Interviewer: The target is a bacterial protein containing a LexA repressor DNA-binding domain. Its sequence is: MAENLEKPGVPQPARQFTTKQGQYLAFIYNYTAINGRPPSEADMQRYFRTAPPNVHDMILRLDEGGWIERTPGQARSIRVLVPPEELPVLKA

The starting design is a 63-residue minibinder: GWEEALEDALSGGLSREMAIKMVLSQLRILLRRYAKKSPEKKERYEKEIEEVEKLLAEEKAAQ

Where on the target does it sit?

Designer: On a helical surface that includes Phe27, Asn30, Ile34 and Tyr47, and along the target's C-terminal stretch from Pro84 to Ala92. The binder's second helix supplies most of the contacts, helped by its first helix and the connecting loop. All structures and binding changes here are computed, not measured.

Interviewer: In the second helix, binder Ile29 rests against target Tyr29 and Pro84. True or false: Ile29 to Leu makes a weaker binder.

Designer: True, it is predicted to be weaker. Leucine only grazes those residues. The side chains are the same size, so isoleucine's branching near the backbone probably fits this patch better.

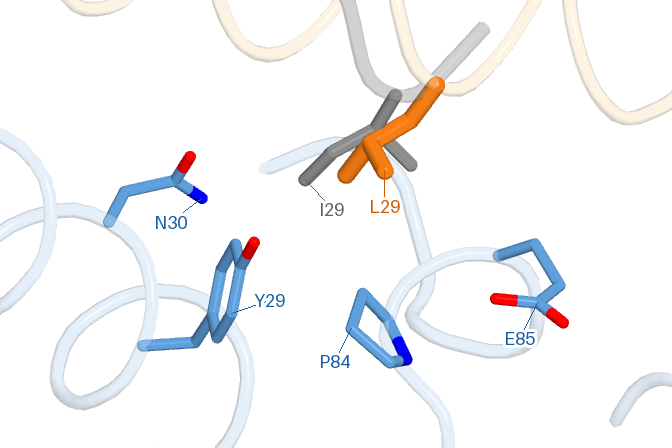
Ile29 to Leu, with the old side chain gray, the new one orange, and target Tyr29, Asn30, Pro84 and Glu85 blue. In every panel, a dashed line is a polar contact in that particular model; a bond that most other predictions lack is treated as absent in the text.

Interviewer: Binder Met22 nestles among target Phe27, Asn30, Ile34 and Leu90. Sort Met22 to Ser into a bin: stronger, weaker or no change.

Designer: Much weaker in the prediction, and the mutant cannot be placed reliably on the target. Serine is probably too short and polar to fill this largely hydrophobic hollow.

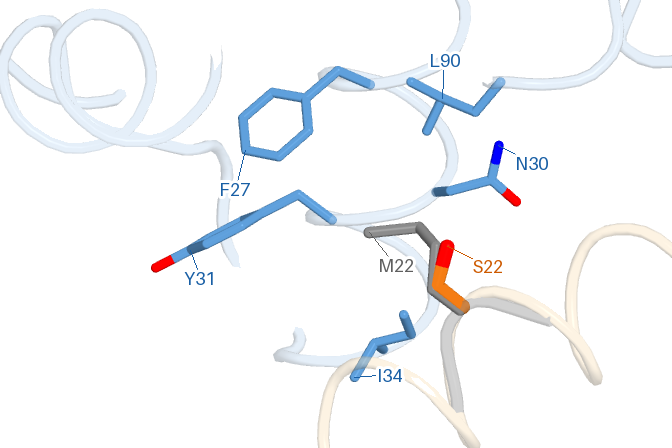
Met22 to Ser, laid onto the earlier pose, with target Phe27, Asn30, Ile34 and Leu90.

Interviewer: Binder Ser25 hydrogen-bonds to target Asn30 and touches Ile34. Would you expect Ser25 to Ile to help engagement?

Designer: No, it is expected to hinder it greatly, and no dependable pose emerges. Isoleucine removes the hydroxyl and adds bulk, and either could be responsible.

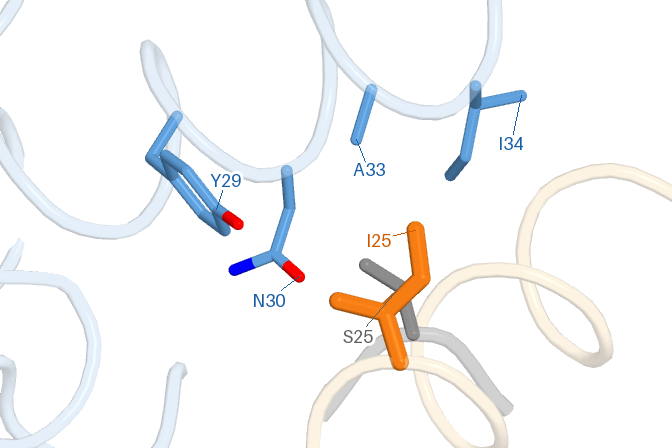
Ser25 to Ile, with target Tyr29, Asn30, Ala33 and Ile34.

Interviewer: Binder Gln26 lies against target Leu90 and hydrogen-bonds to its backbone. True or false: Gln26 to Trp weakens binding.

Designer: True, predicted binding falls sharply, leaving the binder's position uncertain. A broad, rigid ring probably cannot reproduce the bond made by glutamine's slender amide.

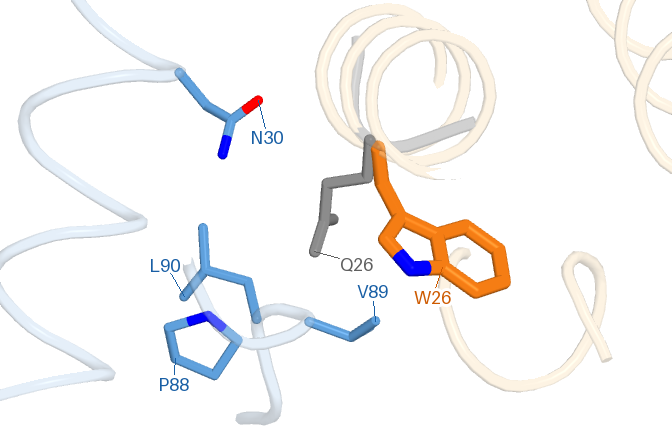
Gln26 to Trp, laid onto the earlier pose, with target Asn30, Pro88, Val89 and Leu90.

Interviewer: In the first helix, binder Ser11 makes a backbone hydrogen bond to target Arg49. Is Ser11 to Tyr stronger, weaker or unchanged?

Designer: Stronger, as modelled, so this mutant becomes the incumbent, the design that further substitutions build on. The backbone bond survives, and tyrosine also leans against Arg49. Its ring likely offers the long arginine side chain a surface that serine cannot.

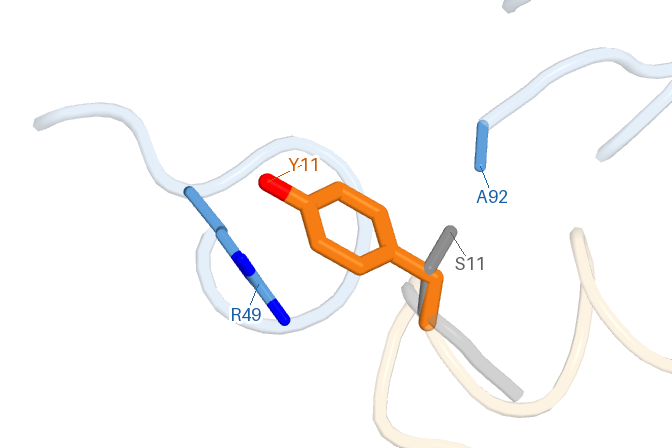
Ser11 to Tyr, with target Arg49 and Ala92.

Interviewer: Next door, binder Gly12 just brushes target Arg46, Tyr47 and Arg49. Should Gly12 to Arg help?

Designer: Yes, the predicted gain is large, and Arg12 joins Tyr11 in the incumbent. It hydrogen-bonds to the backbones of target Tyr47 and Lys91 and lies against Tyr47 and Ala92. Arginine's reach and hydrogen-donating tip seem to let it bridge the target's helix and tail. Replacing glycine may also steady the binder's own helix.

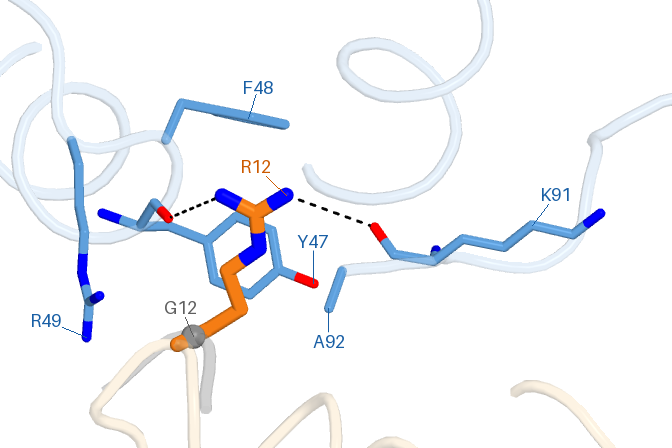
Gly12 to Arg, with target Tyr47, Arg49, Lys91 and Ala92.

Interviewer: Back to binder Ser25, bonded to target Asn30 and touching Ile34. True or false: Ser25 to Ala weakens the incumbent.

Designer: True, by a wide computed margin. Alanine touches Asn30 without the hydrogen bond, and binder Ile29 loses contact with target Pro84. Since small alanine and bulky isoleucine both fare badly, the missing hydroxyl is the likeliest common cause.

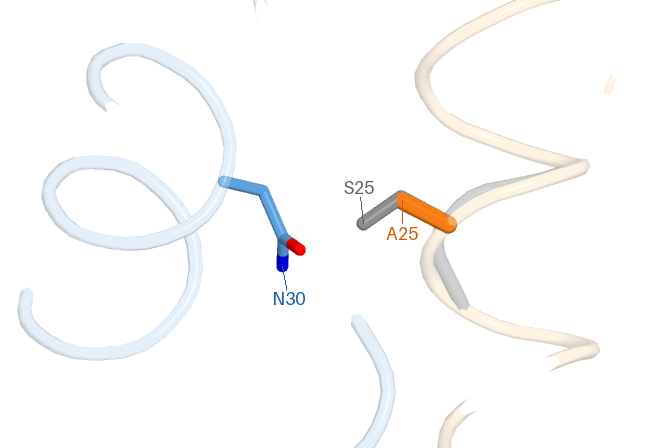
Ser25 to Ala, with target Asn30 and the old binder laid onto the new pose.

Interviewer: Farther along the second helix, binder Arg32 forms a salt bridge with target Glu85. Which bin takes Arg32 to Tyr: stronger, weaker or no change?

Designer: Far weaker, by prediction. Tyrosine still meets Glu85, but the salt bridge goes, as does binder Ile29's contact with target Pro84. A neutral ring is apparently a poor replacement for a positive charge beside this carboxylate.

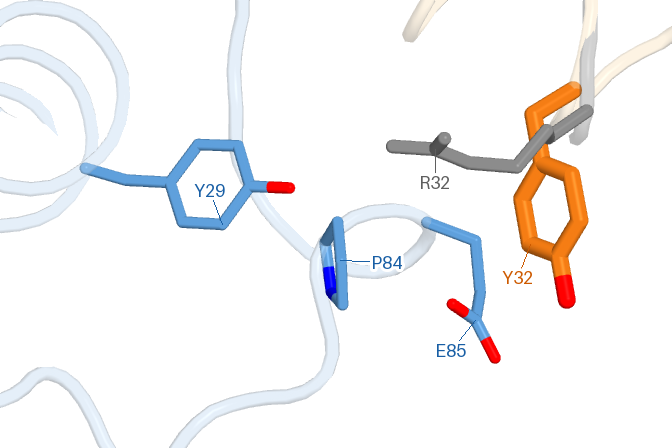
Arg32 to Tyr, with target Tyr29, Pro84 and Glu85.

Interviewer: Binder Gln26 still bonds to the backbone of target Leu90. Would you expect Gln26 to Ser to aid engagement?

Designer: No, modelled engagement suffers badly, with no trustworthy placement. Serine can form hydrogen bonds, but it probably cannot reach that backbone from here.

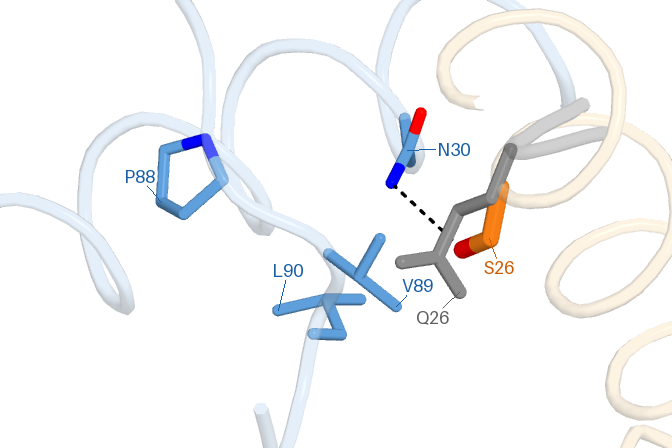
Gln26 to Ser, with target Asn30, Pro88, Val89 and Leu90.

Interviewer: In the first helix, binder Asp8 touches target Ala92. True or false: Asp8 to Leu makes a weaker binder.

Designer: False; predicted binding barely shifts, and the incumbent stays. Leucine contacts target Lys91 as well as Ala92, but binder Arg12 comes away from Ala92, and binder Ile29 from target Pro84. The gains and losses may cancel.

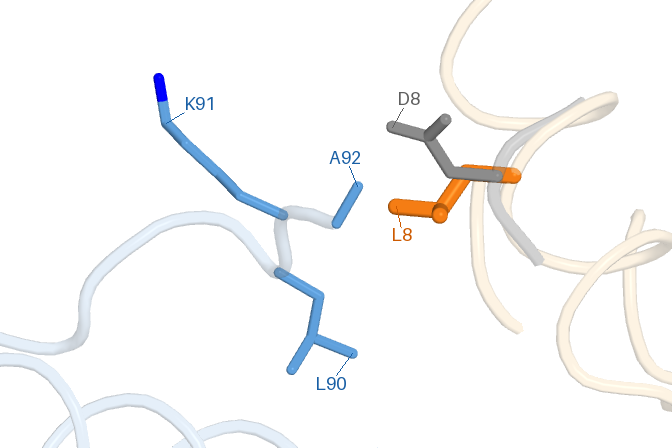
Asp8 to Leu, with target Leu90, Lys91 and Ala92.

Interviewer: Now sort Gln26 to Thr, again replacing the binder's partner for target Leu90: stronger, weaker or no change?

Designer: Predicted to be much weaker, without a reliable pose. Threonine adds a methyl group to serine but holds its hydroxyl no farther out, so it presumably falls short too.

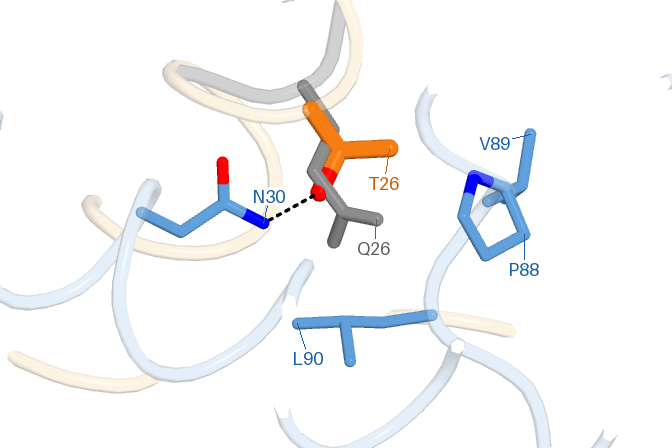
Gln26 to Thr, with target Asn30, Pro88, Val89 and Leu90.

Interviewer: Besides its hydrogen bond, binder Gln26 presses against target Leu90. Would Gln26 to Phe help?

Designer: No, it is expected to hurt severely, and the arrangement is again uncertain. Phenylalanine offers hydrophobic surface but no side-chain hydrogen bond. Taken together, the substitutions here suggest that glutamine's length, shape and amide all matter.

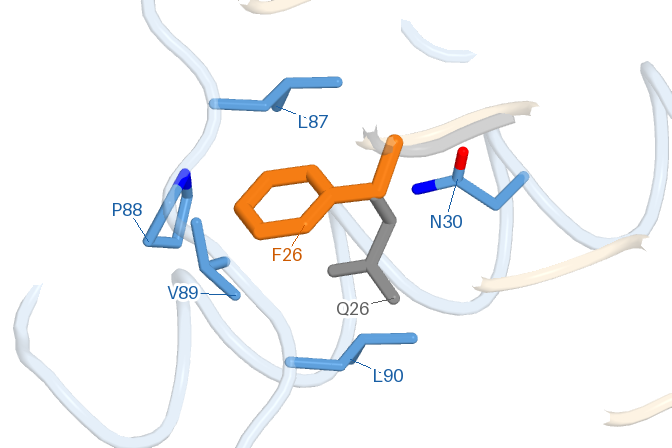
Gln26 to Phe, laid onto the earlier pose, with target Asn30 and Leu87 through Leu90.

Interviewer: In the second helix, binder Arg33 hydrogen-bonds to the backbones of target Glu85 and Leu87. True or false: Arg33 to Lys weakens binding.

Designer: False, it is predicted to bind more strongly, and Lys33 enters the incumbent. Lysine keeps the Glu85 backbone bond and settles against that residue, while giving up the Leu87 bond. Its smaller charged tip may fit more easily, though the contacts alone do not explain the gain.

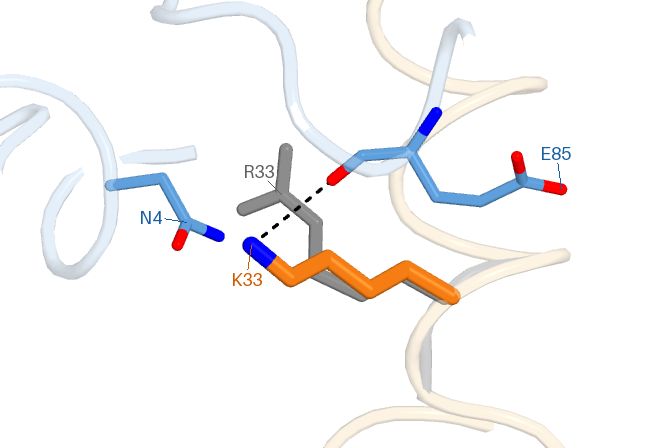
Arg33 to Lys, with target Asn4 and Glu85 and the old binder laid onto the new pose.

Interviewer: In the binder's loop, Leu14 rests on target Tyr47. Where does Leu14 to Val belong: stronger, weaker or unchanged?

Designer: Much weaker, as computed. Valine still touches Tyr47, but binder Met22 now meets Tyr47 too and loses target Asn30 and Leu90. The shorter side chain may let the neighbouring packing shift, drawing methionine out of place.

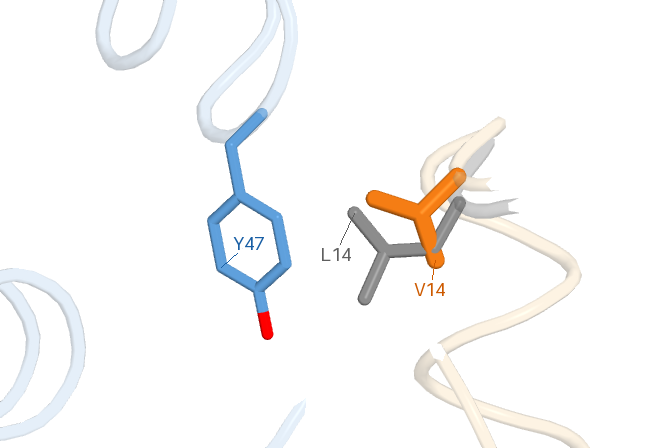
Leu14 to Val, with target Tyr47.

Interviewer: With Lys33 beside it, binder Arg32 still pairs with target Glu85. Would you expect Arg32 to Tyr to help in this setting?

Designer: No, the predicted loss is again large. The binder adopts a different pose, with Tyr32 against target Arg46 and Tyr47. The salt bridge may help orient the helix, a job the neighbouring lysine apparently cannot take over.

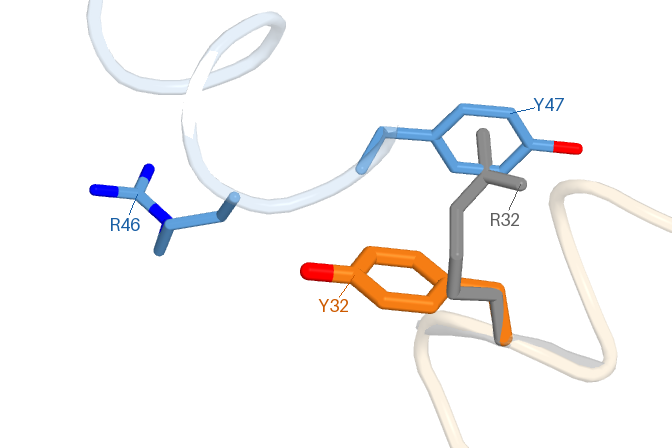
Arg32 to Tyr, with target Arg46 and Tyr47 and the old binder laid onto the new pose.

Interviewer: Return to binder Asp8, against target Ala92. True or false: Asp8 to Phe makes a weaker binder.

Designer: False; modelled binding is about the same, so Asp8 stays. The ring spreads over target Leu90, Lys91 and Ala92, while binder Arg12 loses its Lys91 bond and Ala92 contact. As with leucine, positions 8 and 12 seem to compete for the target's tail.

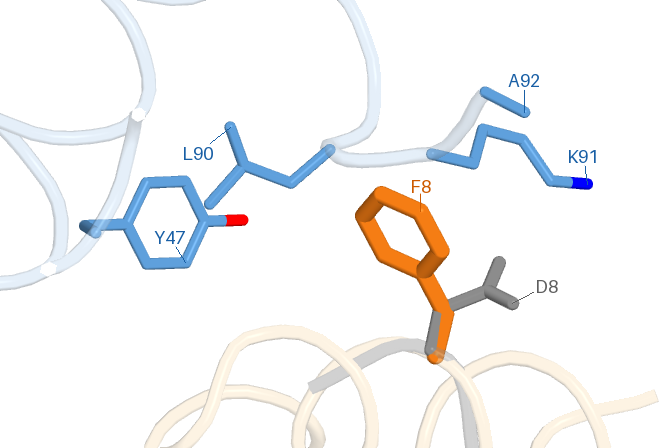
Asp8 to Phe, with target Tyr47, Leu90, Lys91 and Ala92.

Interviewer: Binder Trp2, early in the first helix, has no consistent contact with the target. Sort Trp2 to Phe: stronger, weaker or no change.

Designer: No appreciable change is predicted, and the incumbent stands. Phenylalanine finds no lasting partner either, as suits a position outside the interface.

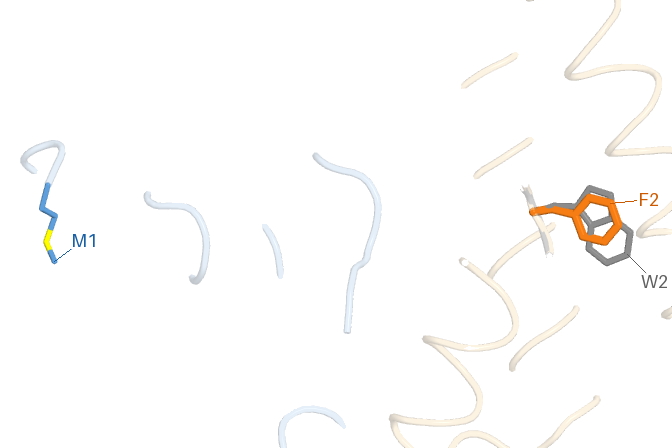
Trp2 to Phe, with target Met1.

Interviewer: Which design comes out best overall?

Designer: The one carrying Ser11 to Tyr, Gly12 to Arg and Arg33 to Lys. It is predicted to bind far better than the start, with a confidently modelled interface. Its sequence is: GWEEALEDALYRGLSREMAIKMVLSQLRILLRKYAKKSPEKKERYEKEIEEVEKLLAEEKAAQ

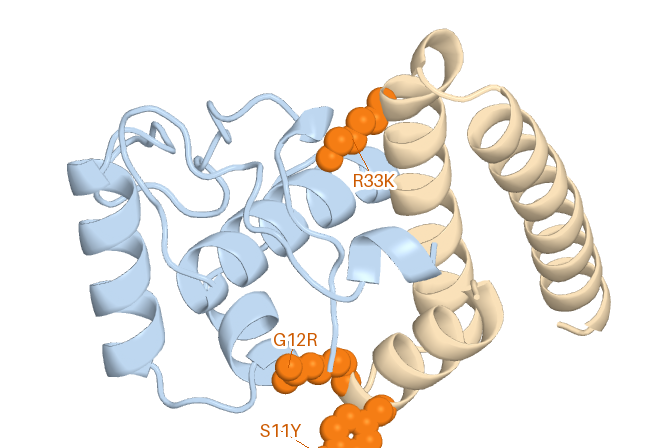
The final complex, with the target pale blue, the binder pale orange, and side chains that differ from the start as orange spheres.

Interviewer: So what does this target want from a binder?

Designer: The predictions favor closely fitted hydrophobic side chains: binder Met22 among target Phe27, Ile34 and Leu90, binder Leu14 on target Tyr47, and binder Ile29 on target Tyr29 and Pro84. Alongside them belong specific polar partners: Ser25's hydroxyl for target Asn30, Gln26's amide for the target's Leu90 backbone, and Arg32's charge for target Glu85, with lysine preferred to arginine at binder position 33.

On the binder's first helix, they favor arginine at 12, spanning target Tyr47 and the tail, and tyrosine at 11, which in the final design keeps its backbone bond to target Arg49 but rests on Ala92. Binder positions 2 and 8 tolerate the substitutions tried, without benefit.

They argue against shortening Leu14 or Met22, moving the branch of Ile29, giving position 26 a short polar side chain, or trading the polar groups at 25, 26 and 32 for hydrophobic or aromatic ones.